# Shaping a nanobody against a GAF domain protein

The starting design is a 124-residue nanobody that sits with its three CDR loops against a GAF domain-containing protein from Paenibacillaceae. All structures and binding effects here are computed, with none measured by experiment.

Target sequence, possibly one domain of the protein: MKPTSGCYQVMIDQLREQMGYDFVSLAFAESAIKDFVLTWKYASGNLNNRYKRIVLQSGKGVAGIVFKTGSPMLVPRVDEVLQPQEMYNFPILLSERLTSLAALPLYLADRVEGVLLAGYRGEQRMSQEDLLQLYEWLQGQFGDFEIKELIP

Starting design: QVQLQESGGGLVQAGDSLRLSCAASGRFSRFFSMGWFRQAPGKEREFVAGINWGDGSTHYADFVKGRFTISRDNVKNTVYLQMNSLKPEDTAVYYCAASLVFGPITEADEYYYWGQGTQVTVSS

Modelled complex:
């Protein structure tokens, strides 16, 4: 079975336009021989294609942390919580020049299998209300969704 | 929808130890940031300790001076505050707090979810 990649791209393009984000991306967990890795498979508003080259282990980077914790992540302003030298630990923030973001776990059968990131590059400040609205929007899109359709 | 429930408070003598627990449940029961605040009578609520889920990093108010330790049990989704060498000035209601905000946050307005509090009384 192969997921329909066009569905994910159309969905994140619509999300980015409707909510006014500068960047939206989906990462998926992929089985390796002994562990999982996360890669960004779809992007909307990306500055270049470097996001495709980011490979994260559980607990590393935005996607890896959300995958490991199962917790949504809110970063109202990147420059308020990260020093410049810490940016190397968050490659998606560097490659896409993000200044504000929210990231949400995507579940299948009580397991995190993917991560959605939405972010800004300007002066906008992602709020908890924004994150909760994003969460509600995604529930309508993924509520009956099998994980195989999330994994390309 | 989010519920934070503190336990472990009580009356103790100066020099004693107590361990506070905070169990998180409900929507978003896994929070990236969890912490403890306290409020003594007639004073403002003040930050005590915080812990980040992802890397397990911790941060403390200066008055702690190594006497308190925050920790987290990921399986139980529970945060603990181990308080050693208690002093009468530690007498306060202790509140568990949680947030989805990433980073070592210390301001009360950065924490969006709060427990009901547990009383700690330290007699001389």
């Amino acid at each position: 079975m192969k997921p329909t990649s066009g569905c994910y791209q159309v969905m994140i393009d619509q999300l980015r336009e409707q909510m006014g984000y500068d960047f939206v991306s989906l990462a998926f967990a992929e089985s390796a021989i002994k562990d999982f890795v996360l890669t960004w498979k779809y992007a909307s508003g990306n500055l270049n294609n470097r996001y495709k080259r980011i490979v994260l282990q559980s607990g590393k980077g935005v996607a890896g942390i959300v995958f490991k914790t199962g917790s949504p992540m809110l970063v109202p302003r990147v420059d308020e919580v990260l020093q410049p030298q810490e940016m190397y630990n968050f490659p998606i923030l560097l490659s896409e020049r993000l200044t504000s973001l929210a990231a949400l776990p995507l579940y299948l059968a009580d397991r995190v299998e993917g991560v959605l990131l939405a972010g800004y590059r300007g002066e906008q400040r992602m709020s908890q209300e924004d994150l909760l609205q994003l969460y509600e929007w995604l529930q309508g899109q993924f509520g009956d969704f099998e994980i195989k359709e999330l994994i390309p | 929808q989010v519920q934070l429930q503190e336990s472990g408070g009580g009356l103790v003598q100066a020099g004693d130890s107590l361990r506070l627990s905070c169990a998180a449940s409900g929507r978003f029961s896994r929070f990236f940031s969890m912490g403890w605040f306290r409020q003594a009578p007639g004073k403002e609520r003040e930050f005590v300790a915080g812990i980040n889920w992802g890397d397990g990093s911790t941060h403390y108010a200066d008055f702690v001076k190594g006497r308190f330790t925050i920790s987290r049990d990921n399986v139980k989704n529970t945060v603990y505050l181990q308080m050693n060498s208690l002093k009468p000035e530690d007498t306060a209601v202790y509140y568990c707090a949680a947030s989805l905000v990433f980073g070592p946050i210390t301001e009360a307005d950065e924490y969006y979810y709060w427990g009901q509090g547990t009383q700690v009384t330290v007699s001389s």

Residues are numbered sequentially along each chain, not by an antibody scheme. In the binder's CDR3, Leu100, Val101 and Phe102 cover a largely hydrophobic patch around the target strand from Met73 to Val75, with backbone hydrogen bonds to its Leu74. Binder Tyr112 and Tyr113 meet target Gln128. In CDR1, Arg30 and Phe32 hydrogen-bond through their backbones to target Ser71, while CDR2's Trp53 rests on target Thr69.

Each mutant is made from, and compared with, the current lead: the best binder so far.

## 1. F32L and L100M

What happens when CDR1's Phe32 becomes leucine and CDR3's Leu100 becomes methionine?

Result: The mutant is predicted to bind more tightly and becomes the current lead. Leu32 keeps the contacts with target Ser71 and Met73 but gives up Ile65. Met100, like leucine, lies against target Pro72 and Leu131. These contacts do not explain the gain, and neither substitution can be credited alone.

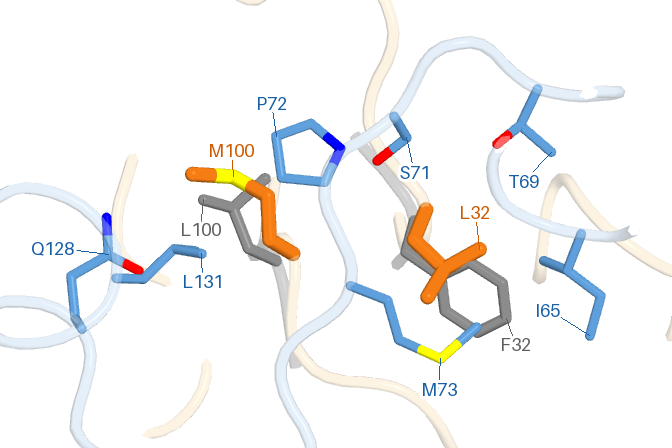
F32L and L100M near target Ile65, Pro72, Met73 and Leu131, with old side chains gray, new ones orange and target residues blue. These views use one predicted model apiece and draw its polar contacts as dashes; the description keeps to bonds found in a majority of the models.

## 2. M100W and Y112Q

How does CDR3 fare with tryptophan at 100 and glutamine at 112?

Result: The calculation favors the pair, and both are carried forward. Trp100 retains methionine's contacts and also reaches Gln128 and Leu132 on a target helix. Gln112 leans on target Gln128, as tyrosine did. The broad indole plausibly covers more hydrophobic surface, though its contribution is not isolated.

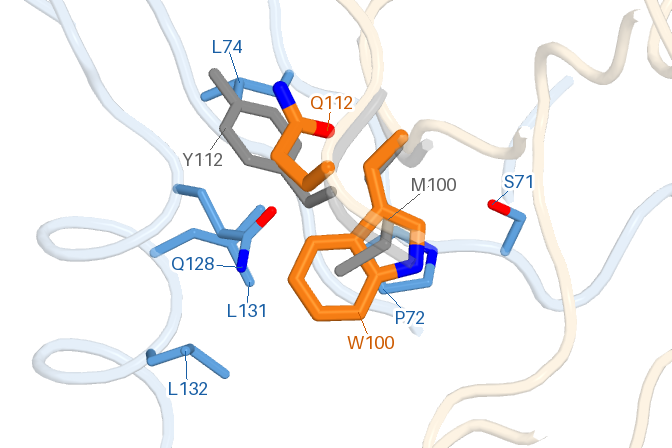
M100W and Y112Q beside target Pro72, Gln128, Leu131 and Leu132.

## 3. R30S and G54E

What follows from serine at 30 in CDR1 and glutamate at 54 in CDR2?

Result: This mutant underperforms badly in silico, and no reliable pose emerges. In the lead, binder Arg30 lies along target Gly70 and Ser71 and hydrogen-bonds to the Thr69 backbone, while binder Gly54 grazes target Ile65, Lys68 and Thr69. Serine may lack the reach, or glutamate the room.

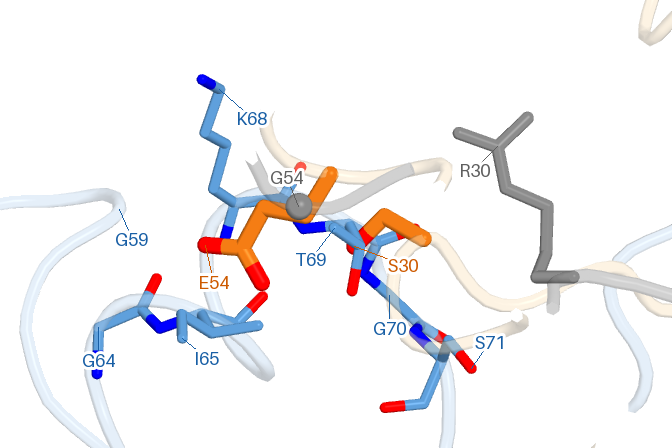
R30S and G54E overlaid on the lead's pose, near target Lys68, Thr69, Gly70 and Ser71.

## 4. R30W and Y113R

What if binder Arg30 becomes aromatic while Tyr113 becomes charged?

Result: Predicted binding is far weaker. The pose shifts, and Trp30 only brushes target Ser71, without arginine's hydrogen bonds. Arg113 meets target Ile151 instead of Gln128, which now hydrogen-bonds to binder Gln112. Binder Leu32 also loses packing against target Thr69 and Ser71, suggesting a loosened CDR1.

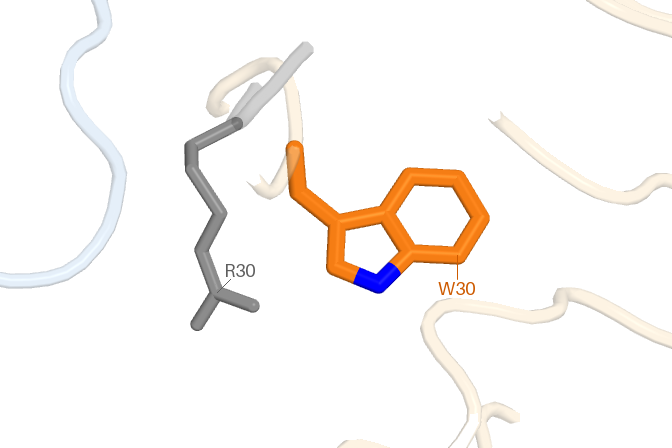
R30W with the lead overlaid on the new pose, and no target residue near enough to draw.

## 5. F31K

What does lysine do in place of CDR1's Phe31?

Result: It is strongly disfavored by the calculation, which cannot place the binder with confidence. Phe31 only skims target Ser71, so its contacts do not explain the drop. The ring may instead support the shape of CDR1.

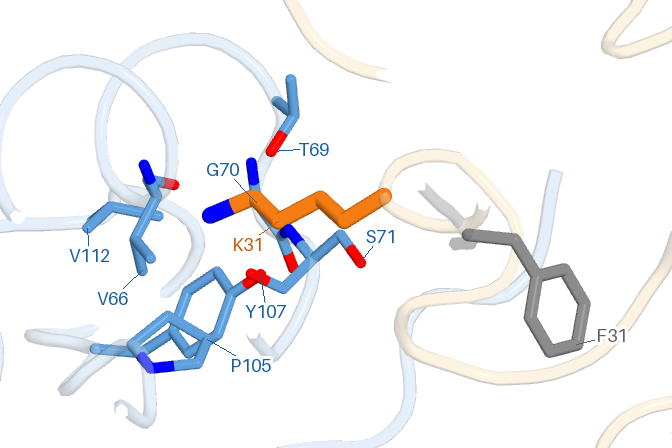
F31K overlaid on the lead's pose, near target Thr69, Gly70 and Ser71.

## 6. F28W and F31N

How does CDR1 respond to a larger ring at 28 and a small amide at 31?

Result: The mutant is predicted to bind much more weakly, with no dependable pose. Binder Phe28 rests on target Leu132 and Tyr135 in the lead, where tryptophan might fit poorly. Given mutant 5, losing Phe31 could also be enough.

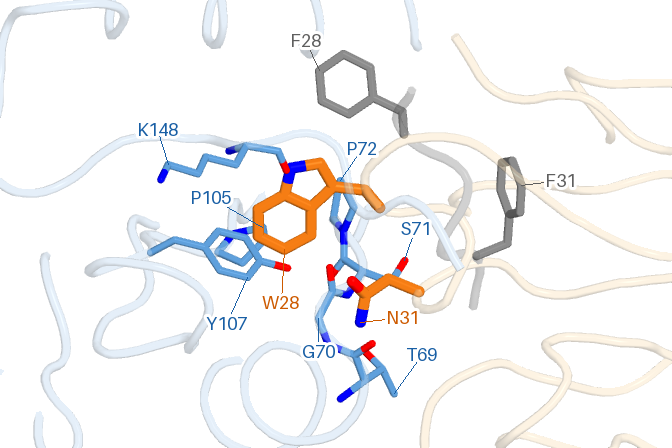
F28W and F31N overlaid on the lead's pose, near target Ser71, Pro72 and Tyr107.

## 7. S29D and F102M

What comes of aspartate at binder position 29 and flexible methionine at 102?

Result: The pair underperforms by a wide margin in silico. Phe102 nestles among target Ile65, Met73 and Phe90; in a shifted pose, Met102 keeps Met73 but trades the others for Val75, Val81 and Leu82. Asp29 grazes target Lys68 and Thr69. New hydrogen bonds form to target Gln128, but binder Leu32 loses its bond to target Ser71. The ring may help hold the binder in register.

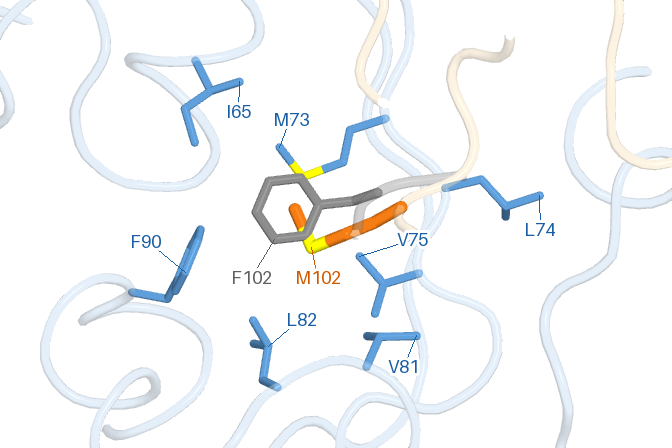
F102M among target Ile65, Met73, Val75, Val81, Leu82 and Phe90.

## 8. S29I and W100L

What if binder position 100 returns to leucine, alongside isoleucine at 29?

Result: The calculation disfavors this mutant. Leu100 keeps target Pro72 and the backbone bond to Leu74, but loses Gln128, Leu131 and Leu132. Neither serine nor isoleucine at 29 makes a lasting target contact, so lost helix coverage is the likelier cause.

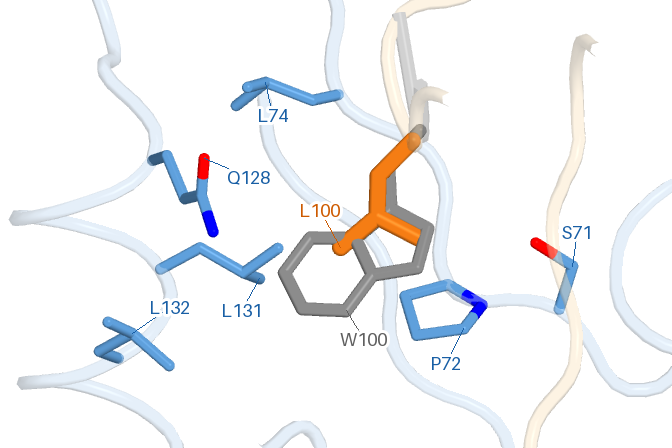
W100L beside target Pro72, Gln128, Leu131 and Leu132.

## 9. S29T and F102N

How do threonine at 29 and polar asparagine at 102 affect the binder?

Result: Modelled binding is much weaker, and the pose is uncertain. Ser29 has no stable target contact to lose. More probably, asparagine cannot replace a phenyl ring among the target's nonpolar Ile65, Met73 and Phe90.

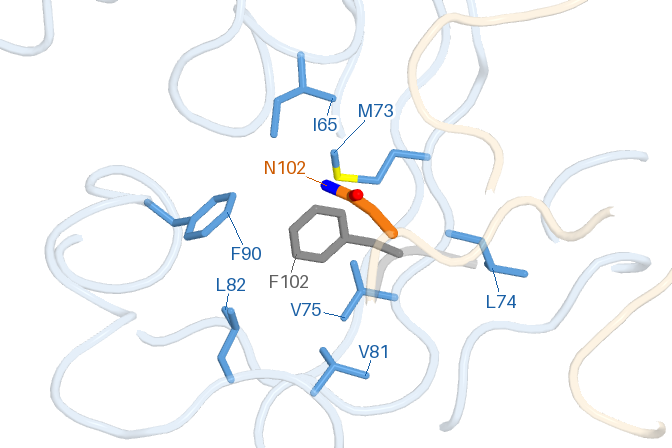
F102N overlaid on the lead's pose, among target Ile65, Met73 and Phe90.

## 10. R30N and G54R

What happens with asparagine at binder position 30 and arginine at 54?

Result: The pair is heavily disfavored by the calculation and yields no trustworthy pose. As in mutant 3, Arg30's reach along target Thr69 to Ser71 is removed while Gly54 gains bulk. Opposite charges at 54 fare alike, suggesting that crowding or the missing Arg30 matters more than charge.

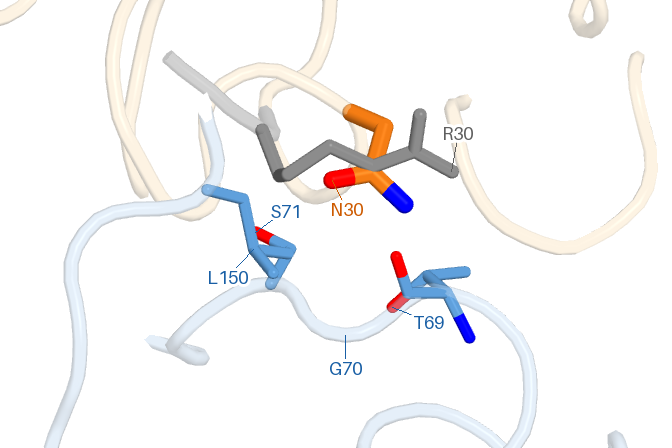
R30N overlaid on the lead's pose, near target Thr69, Gly70 and Ser71.

## 11. W100N and F102V

What if CDR3 exchanges these rings for asparagine and valine?

Result: The mutant greatly underperforms in silico and cannot be placed reliably. In the lead, the rings flank the backbone pairing with target Leu74. Smaller side chains probably leave the surrounding hydrophobic surface poorly covered.

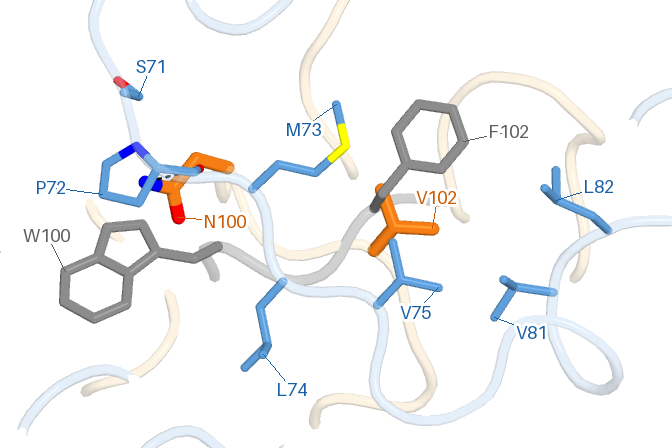
W100N and F102V near target Pro72, Met73, Leu74 and Val75.

## 12. L32Q

What does polar glutamine do in place of CDR1's Leu32?

Result: It is predicted to bind more tightly, and this mutant becomes the current lead. Gln32 keeps leucine's contacts with target Ser71 and Met73, and adds hydrogen bonds to target Thr69 and the backbones of Ser71 and Pro72. Its amide appears to satisfy polar groups that leucine could only cover, outweighing binder Trp53's lost packing on target Thr69.

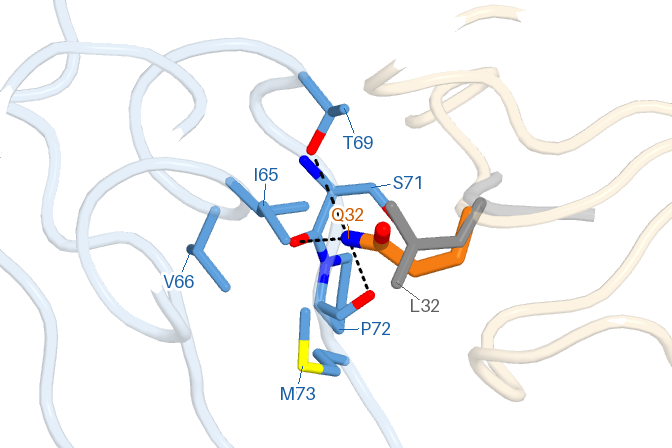
L32Q beside target Thr69, Ser71, Pro72 and Met73.

## 13. Q32N and W100R

How does the binder fare with a shorter amide at 32 and arginine at 100?

Result: The calculation strongly disfavors the pair and finds no convincing pose. Asparagine may fall short of glutamine's hydrogen-bond partners, while arginine would bring charge toward target Leu131 and Leu132. Either could be responsible.

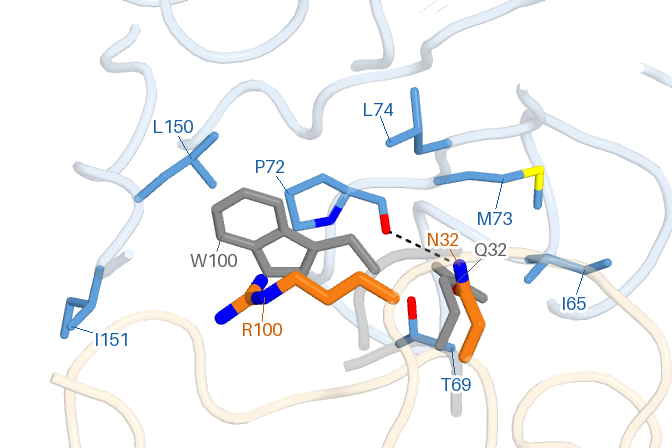
Q32N and W100R near target Thr69, Pro72, Met73 and Leu74.

## 14. F102Y

What does adding a hydroxyl to binder Phe102 do?

Result: The mutant is predicted to bind far more weakly. The pose shifts: Tyr102 leaves target Ile65, Met73 and Phe90, pairs its backbone with Pro72 instead of Leu74, and hydrogen-bonds to the Ile151 backbone. Binder Arg30 loses target Gly70 and Ser71. The hydrophobic pocket seems to lack room or a partner for the hydroxyl.

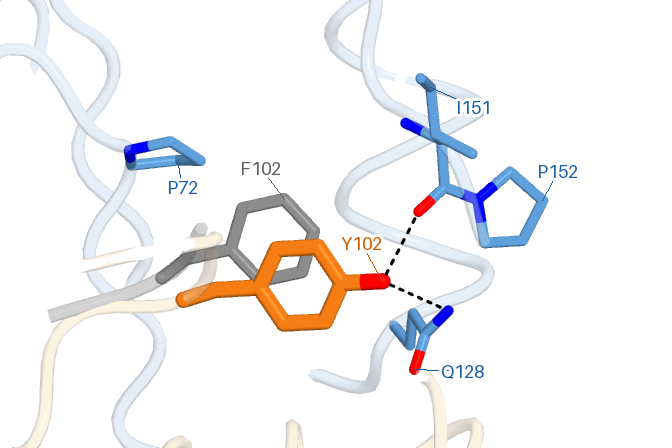
F102Y with the lead overlaid on the new pose, near target Pro72, Gln128 and Ile151.

## 15. F28I and Y113R

What follows from isoleucine at binder position 28 and arginine at 113?

Result: This mutant underperforms in silico. In the current lead, Phe28 and Tyr113 only brush target Glu149 and Gln128, respectively. Ile28 finds no steady partner, while Arg113 forms a salt bridge with target Glu86 and a hydrogen bond to the Val81 backbone. These arise in a different pose, so they do not simply add to the existing interface.

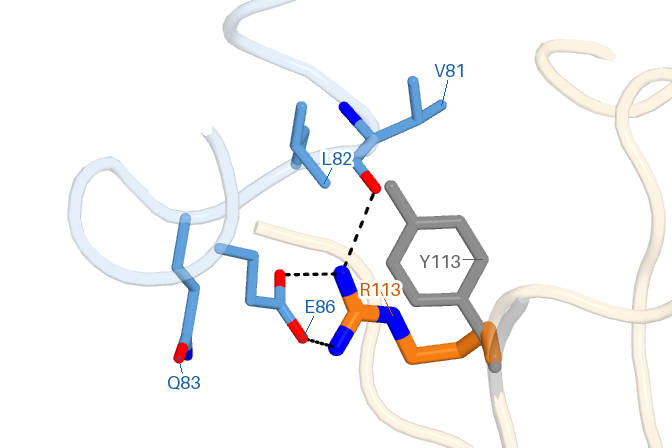
Y113R with the lead overlaid on the new pose, near target Val81 and Glu86.

## 16. R27G and V101W

What if binder Arg27 loses its side chain and Val101 grows into tryptophan?

Result: Computed binding is far weaker, with no well-defined pose. In the lead, Arg27 touches target Glu149, and Val101 sits against target Leu74 and Pro76. Tryptophan may crowd the strand pairing, or glycine may slacken CDR1.

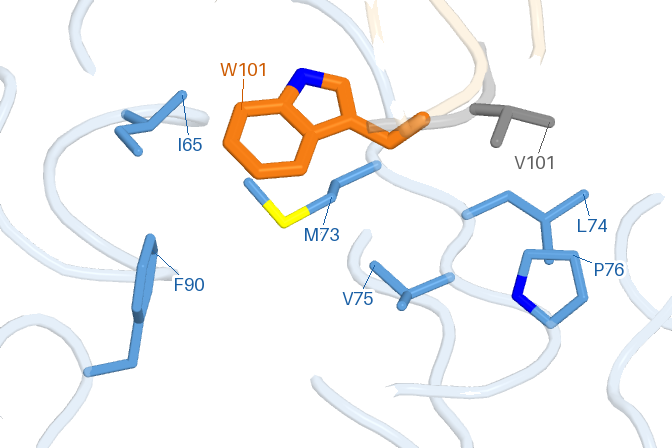
V101W near target Leu74, Val75 and Pro76.

## The final design

The best design is mutant 12: QVQLQESGGGLVQAGDSLRLSCAASGRFSRFQSMGWFRQAPGKEREFVAGINWGDGSTHYADFVKGRFTISRDNVKNTVYLQMNSLKPEDTAVYYCAASWVFGPITEADEYQYWGQGTQVTVSS

It carries F32Q, L100W and Y112Q relative to the start and is predicted to bind far more tightly, with a confidently modelled interface.

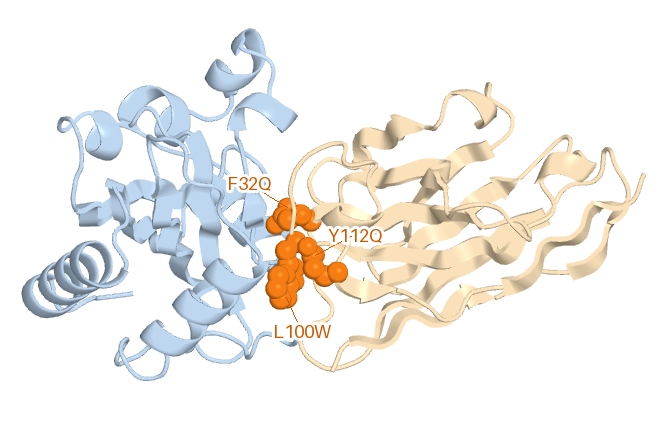
The final complex, with the target pale blue, the binder pale orange and the side chains of F32Q, L100W and Y112Q as orange spheres.

## What this target wants

The predictions favor a hydrophobic CDR3 stretch whose backbone pairs with target Leu74. Binder position 100 suits a broad tryptophan spanning target Pro72 and the nearby helix, 101 works with compact valine, and 102 wants phenylalanine against target Ile65, Met73 and Phe90.

Along target Thr69 to Pro72, they favor polar partners with reach: glutamine at binder position 32 and probably arginine at 30. Binder Phe31 is worth keeping despite its slight contact, and Gln112 is accommodated without a demonstrated benefit of its own.

The clearest substitutions to avoid are F102Y and F31K, each strongly disfavored alone. Paired substitutions also argue, less directly, against small or charged residues at 100, nonaromatic ones at 102, bulk at 54 or 101, and arginine at 113.